Recognition of a DUF1307 domain protein by a designed minibinder

The binder covered a largely hydrophobic surface of the DUF1307 domain-containing protein from Copranaerobaculum intestinale, where strands bearing leucine and methionine met helices and loops of mixed aromatic and polar character. All structures were computed rather than measured, as was each judgment of whether binding rose, fell or held.

Target sequence: MKKLFVLAMGALLLSGCGGGDKSVTCKMDLNGMSAAAELKYDSDKKITGMKLTSELTVPDAIMDDQTQLKKFKKSLEASNKKFETKGVVSKTELKESEKKASLVITVDKEAITKDGADEVGFYYTKDVKKAVKEYKNNGFTCGDVK

Starting binder, 84 residues: MKNILYKLLKMAFDFMDEKIDLYEEIKAEVDKIGDREKARDFVAAQIKEVDDDDKFLLYLMLYYAFGFSDEEIEELRKKVDENS

Modelled complex:
């Protein structure tokens, strides 16, 4: 069997890949707080969606104080309401037994402006390569844009 | 952005946006003081002056931004709780 035939079969397999629904993830973990930003982009390298996931361990000073815990829970709920419009959805969770709080923010295409996702306030460009550069400049580790 | 931890807290939990001035004031004074024991005494005094309803934000700042352990924060909390 000649190697030329195997190369032609490999090229056929590559032609089966769809375009326009790729993603890249930027992550940071600092002092037990973690964040991940998943950036979805089309074949023109324009961001079409974003998902931010973050989690932190809640200090004992909050967990062991009924007044502070109540206020912390209210702050988590307010985060949901702040982003509850125009293609931005947020969801918070407090797992009291684990002392873990999480926030998930999803930004759809309509909320991502010409120069970025202004409603979430942390970058200004729709170009996924520029956005990844900005995340790296802010201490995130990112995958490849392809 | 130089304060990645602050940006992460803001992005994640939006609570730092309401207290960014408090964080910046405390951070600036701690840096100016330099001495660890004197900086701790300054931070303890700020805990007494912050509204009870907002102390959870200060505890998060102490824990994540200033690197205080749970034991160190407990010590600060006990000093503030002299009214109880």
């Amino acid at each position: 069997m000649k190697k030329l035939f195997v190369l032609a079969m490999g090229a056929l397999l590559l032609s089966g890949c769809g375009g326009g629904d790729k993603s890249v993830t930027c992550k940071m973990d600092l002092n037990g707080m973690s964040a991940a930003a998943e950036l979805k982009y089309d074949s023109d390298k324009k961001i079409t969606g974003m998902k931010l996931t973050s989690e932190l361990t809640v200090p004992d000073a909050i967990m062991d104080d009924q007044t502070q815990l109540k206020k912390f829970k209210k702050s988590l709920e307010a985060s949901n309401k702040k982003f509850e419009t125009k293609g931005v959805v947020s969801k918070t969770e407090l797992k009291e037994s684990e002392k873990k709080a999480s926030l998930v923010i999803t930004v759809d295409k309509e909320a991502i402006t010409k120069d970025g996702a202004d409603e979430v306030g942390f970058y200004y460009t729709k170009d996924v390569k520029k956005a990844v550069k900005e995340y790296k400049n802010n201490g995130f580790t990112c995958g490849d844009v392809k | 952005m130089k304060n990645i931890l602050y940006k992460l807290l803001k992005m994640a939990f939006d609570f730092m946006d309401e207290k960014i001035d408090l964080y910046e004031e405390i951070k600036a004074e701690v840096d100016k003081i330099g001495d660890r024991e004197k900086a701790r005494d300054f931070v303890a005094a700020q805990i007494k002056e912050v509204d009870d309803d907002d102390k959870f934000l200060l505890y998060l700042m102490l824990y994540y931004a200033f690197g205080f352990s749970d034991e160190e924060i407990e010590e600060l909390r006990k000093k503030v709780d002299e009214n109880s």

Each mutant was built from and compared with the parent, the best design up to that point. Swapped residues belong to the binder, and the partners they touched belong to the target.

The first mutant combined L8I and A12W in helix 1, where L8 lay against M28 and M33 and A12 only grazed S54 and L103. Once these swaps were introduced, predicted binding became tighter, and both were kept. In a shifted pose, I8 met F140, while W12 hydrogen-bonded to S54 and nestled among L56, F72, L76 and L103. The large indole probably filled space that alanine had left empty, though neither swap was tested alone.

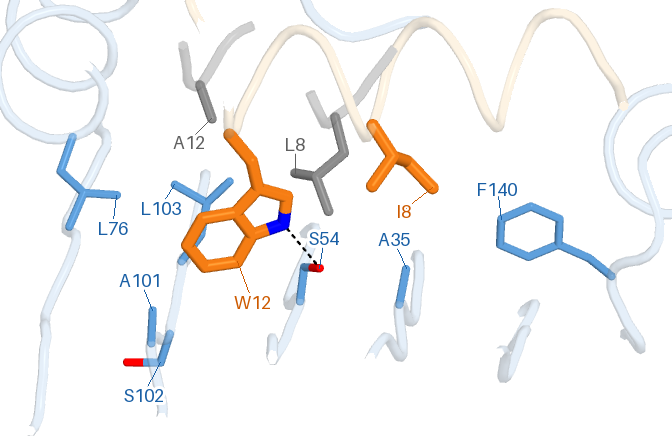
A12W and L8I near target S54, L76, L103 and F140, with old side chains gray, new ones orange and target residues blue. The close-ups each come from a single predicted structure, whose polar contacts are dashed; the text goes by what most predictions agree on, which may be fewer bonds.

K7H and M11L changed the same helix. K7 had hydrogen-bonded to the D118 backbone, and M11 had touched F83, L103 and I105. The computed call was better binding, making this the parent. H7 lay against F122 and hydrogen-bonded to N138, while L11 reached L52, L103 and Y123. Either might have improved the helix's fit.

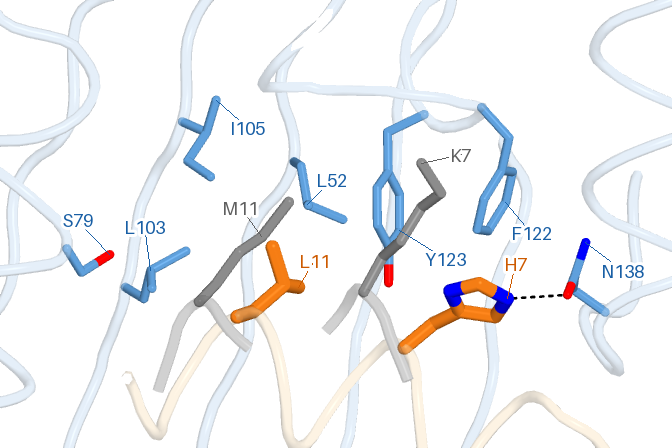
M11L and K7H among target L52, L103, F122, Y123 and N138.

K2L and K10R replaced a loop lysine without a steady partner and a helix 1 lysine that brushed K82. For this mutant, predicted binding deteriorated sharply. Neither new residue made a lasting contact, so local interactions did not explain the loss or the accompanying shift in pose.

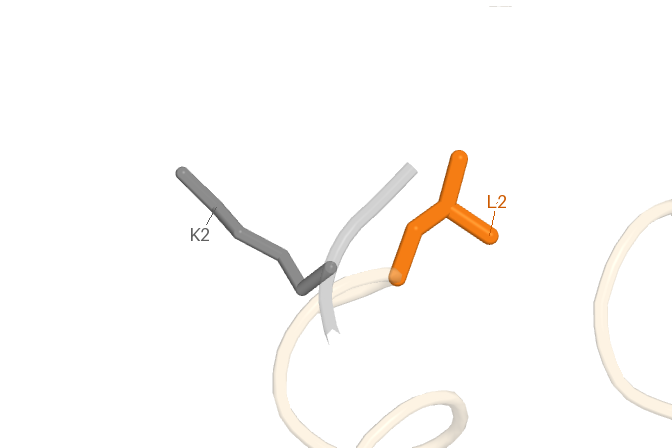
K2L, with no target residue near enough to be drawn.

I8M, L11T and Y63F came together. In the parent, I8 touched M28 and M33, L11 touched L52, L103 and Y123, and Y63 in helix 4 rested on P59. By the model's reckoning, the mutant bound far more weakly. M8 retained M33 and F63 retained P59, but T11 touched only F83. A small polar residue may have suited leucine's hydrophobic site poorly.

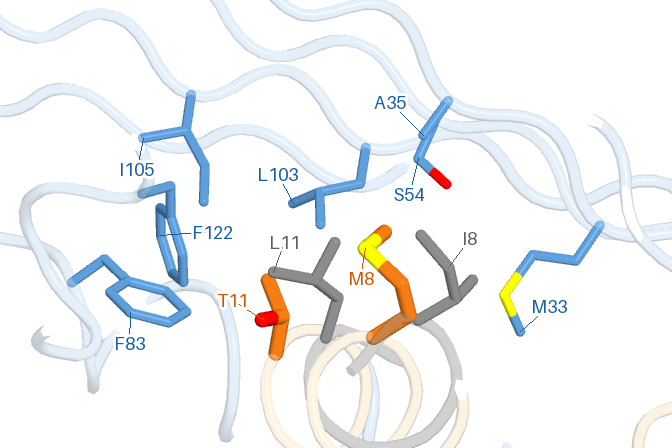
L11T and I8M near target M33, A35, F83 and L103.

H7K and L11Q replaced the histidine beside F122 and N138 and the leucine beside L103, while D21E changed a helix 2 residue with no stable partner. In the model, this mutant engaged the target less strongly than the parent did. K7 and Q11 hydrogen-bonded to the backbones of F122 and V120, respectively, and E21 remained free. Placing the Q11 amide among F83, L103 and I105 may have cost more than its bond returned.

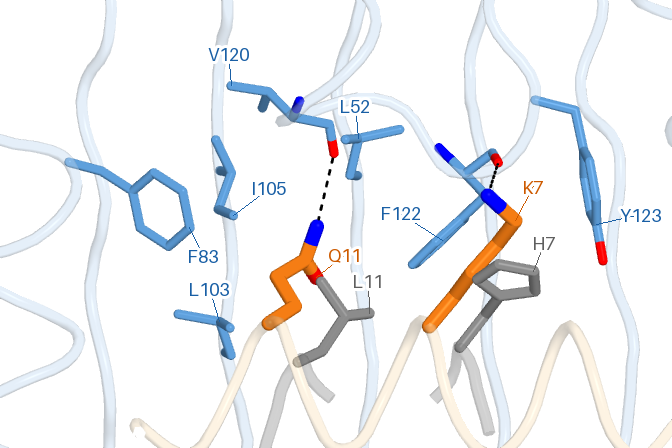
L11Q and H7K near target F83, L103, V120 and F122.

K10L altered the lysine bordering K82. With it came Y64F, at a helix 4 tyrosine that lay on G32, M33 and L56 and hydrogen-bonded to the T57 backbone. Carrying both, the binder was predicted to be far weaker. L10 found no partner, and F64 kept the ring contacts without the hydrogen bond, suggesting that the hydroxyl mattered.

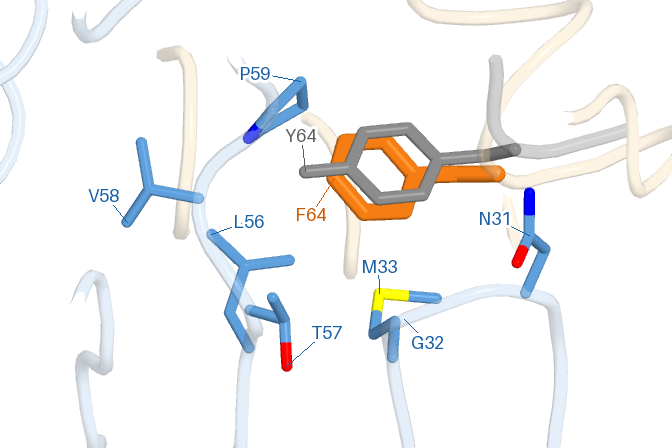
Y64F beside target G32, M33, L56 and T57.

Y64F was next paired with F68Y, at a loop residue that skimmed N31. With these swaps in place, modelled binding became much weaker. Y68 made no steady contact, and F64 again lacked the bond to T57. The repetition strengthened the case for the hydroxyl without isolating it.

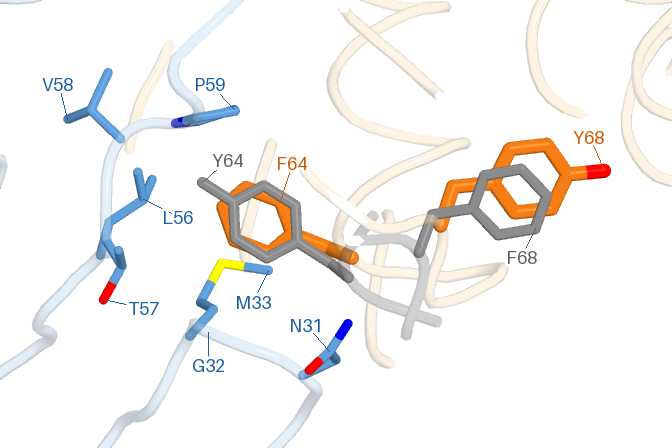
Y64F and F68Y near target N31, M33, L56 and T57.

H7L and W12S replaced the histidine bonded to N138 and the tryptophan lodged among S54, L56, L76 and L103. The predicted verdict was far worse binding. L7 scarcely reached Y123, and S12 scarcely reached L103. Losing two rings and their hydrogen bonds probably left helix 1 poorly anchored.

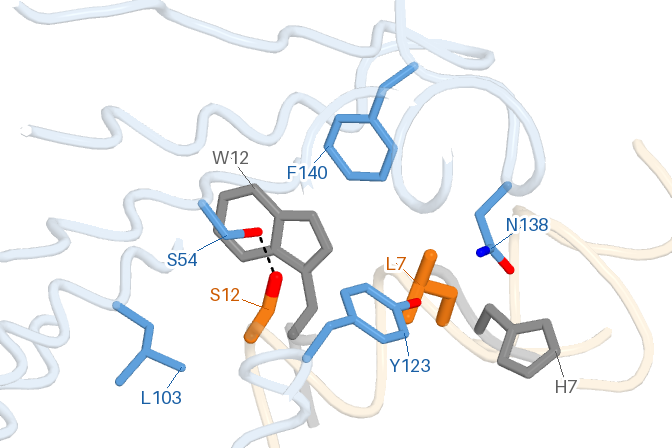
W12S and H7L near target S54, L103, Y123 and N138.

I4N, H7I and F56S spanned helices 1 and 4. I4 had touched M28 and N138 through F140, H7 had bonded to N138, and F56 had covered A61, I62 and Q68. Binding was expected to deteriorate greatly. In a shifted pose, N4 retained only M28, I7 touched N138 without bonding, and S56 hydrogen-bonded to Q68. The new polar contact apparently could not make up for the lost packing.

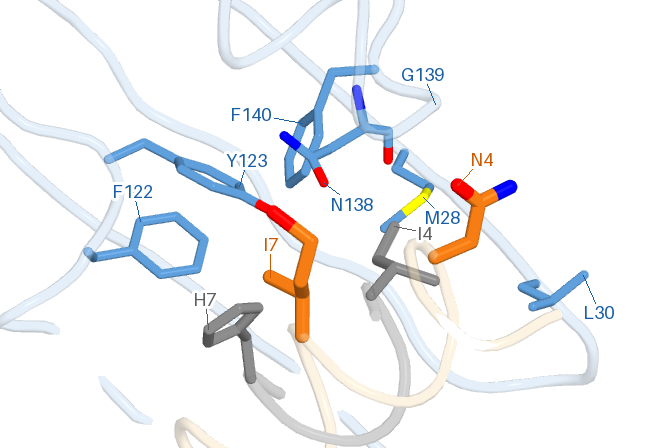
I4N and H7I near target M28, F122, N138 and F140.

L11F enlarged the leucine facing L52, L103 and Y123, and F13D put a charge where a loop phenylalanine met L56, I62 and F72. The model rated this a far weaker binder than the parent. The pose moved, F11 lay against S79, K82, F83 and L103, and D13 had no stable partner. A carboxylate probably suited that nonpolar patch badly, and F11 may have been too bulky.

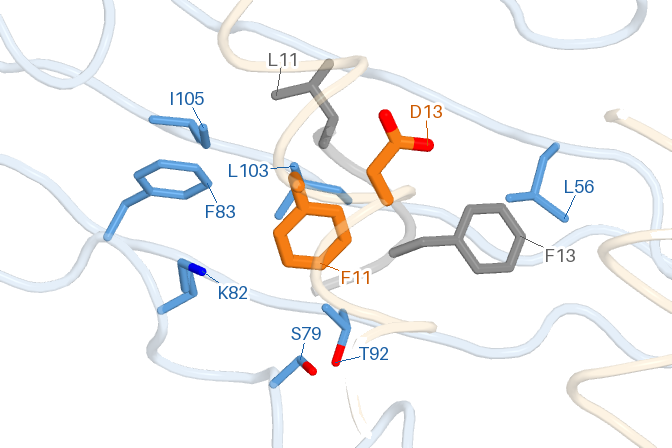
L11F and F13D near target L56, S79, F83 and L103.

F13Y added a hydroxyl to that same loop ring, while Y64L removed the tyrosine bonded to T57. This mutant was predicted to engage the target far less strongly. It could not be placed reliably on the target, so no contacts could explain the result.

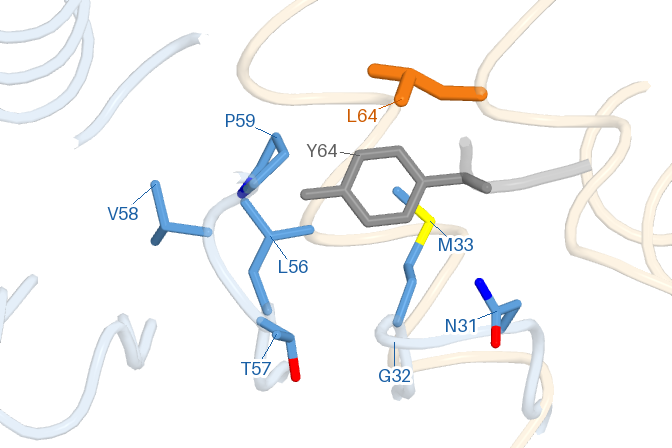
Y64L laid onto the parent's pose beside target M33, L56 and T57.

L60I changed a helix 4 leucine lightly touching P59 and I62, and R77Y a helix 5 arginine that lay on A61 and formed a salt bridge with D65. With this pair, the binder was expected to be much weaker. Neither replacement held a steady contact. The lost charge pair, the altered branching at position 60, or both could have been responsible.

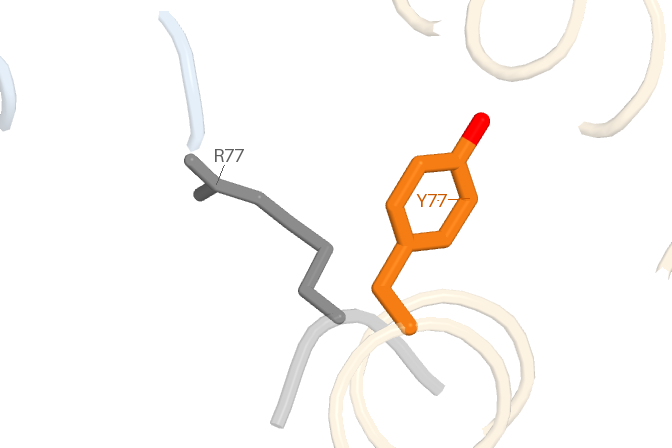
R77Y, with no target residue close enough to be shown.

H7K returned with D70N and I73V in helix 5. H7 had contacted F122 and N138, D70 had bonded to the D60 backbone despite their like charges, and I73 had grazed A61. Once all three were introduced, predicted binding tightened, and the mutant became the parent. K7 preserved both of those contacts, V73 still grazed A61, and N70 added a hydrogen bond to the D60 side chain. Relief of repulsion was a plausible cause, though it was not tested separately.

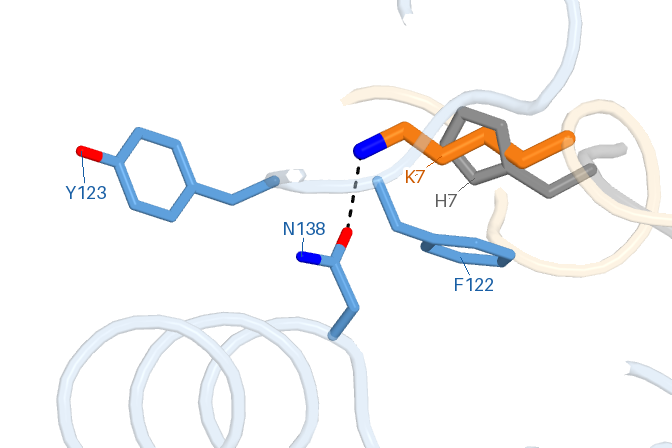
H7K beside target F122, Y123 and N138.

K10R and L60N followed. K10 now made a backbone hydrogen bond with K82, and L60 rested on P59 and I62. The computed call was far worse binding. R10 kept that bond but brought its positive charge near K82, while N60 hardly reached I62. Repulsion and lost hydrophobic contact may both have contributed.

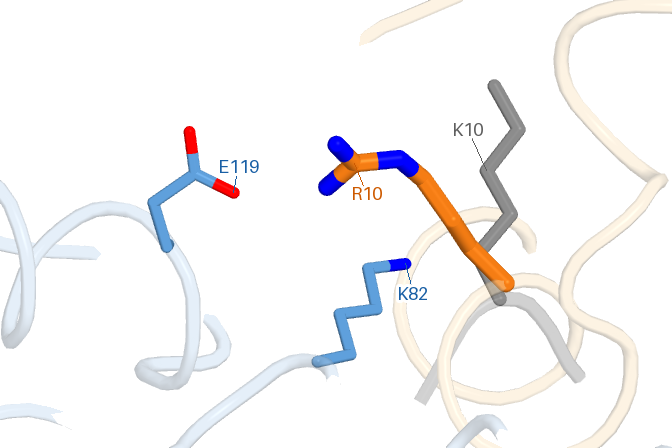
K10R near target K82 and E119.

I4V and L5I altered the start of helix 1, where I4 touched M28, F122, N138 and F140, and L5 touched L30 and M33. Predicted binding persisted about unchanged, and the parent was retained. V4 held M28 and N138, and I5 held L30, which apparently sufficed.

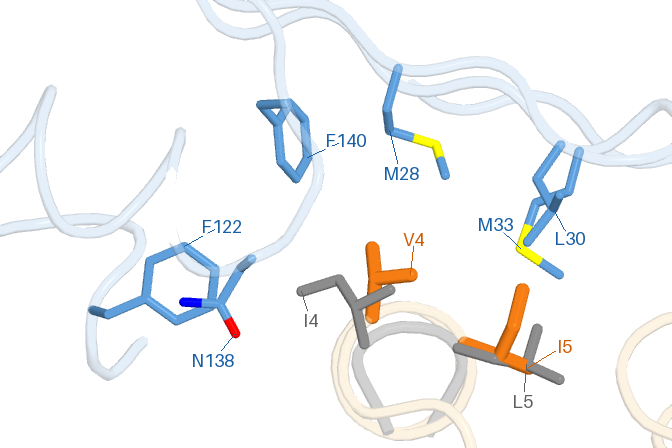
I4V and L5I near target M28, L30, M33 and N138.

Y59F removed the hydroxyl from a helix 4 tyrosine lying on A61 and I62, and V73I restored isoleucine at the fringe of A61. By the model's reckoning, this mutant was far weaker than the parent. F59 lost steady contact while I73 remained marginal, pointing tentatively to the tyrosine, although it had shown no hydrogen bond to the target.

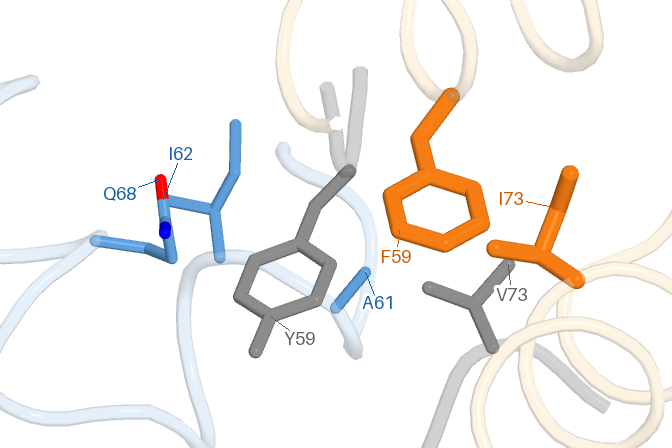
Y59F and V73I near target A61, I62 and Q68.

I4V and L5I, facing M28 and L30, were then joined by L60N, at the leucine on P59 and I62. In the model, this mutant engaged the target far less strongly than the parent did. V4 and I5 kept hydrophobic partners, but N60 only brushed I62. Since the first two swaps had been neutral together, L60N was the likely cause, presumably because an amide matched this nonpolar patch poorly.

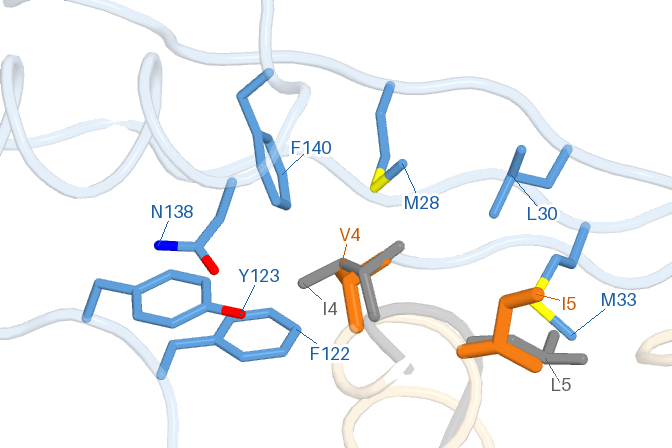
I4V and L5I near target M28, L30, F122 and F140.

The best design came from the H7K, D70N and I73V mutant and was predicted to bind far better than the start. It differed from the start by L8I, M11L, A12W, D70N and I73V, position 7 having returned to lysine.

Final binder: MKNILYKILKLWFDFMDEKIDLYEEIKAEVDKIGDREKARDFVAAQIKEVDDDDKFLLYLMLYYAFGFSNEEVEELRKKVDENS

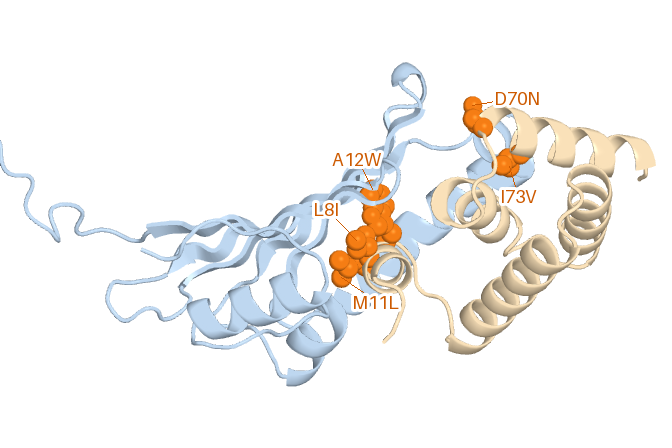
The final complex, with the target pale blue, the binder pale orange and side chains that differ from the start as orange spheres.

The predictions favored a hydrophobic face on binder helix 1, with W12 bonded to target S54 and surrounded by target L56, L76 and L103. Aliphatic residues at binder positions 4, 5, 8 and 11 supported it, as did F13, while position 7 accommodated histidine or lysine. Farther along the binder, they favored F56, Y59 and L60 around target I62, Y64 bonded to the target T57 backbone, neutral N70 beside target D60, and R77 near target D65.

The clearest thing to avoid was a polar replacement for binder L60. With less certainty, because the swaps came in groups, the predictions also disfavored polar residues at binder positions 4, 11, 12, 13 and 56, replacement of K10 or R77, and loss of the hydroxyl from Y59 or Y64.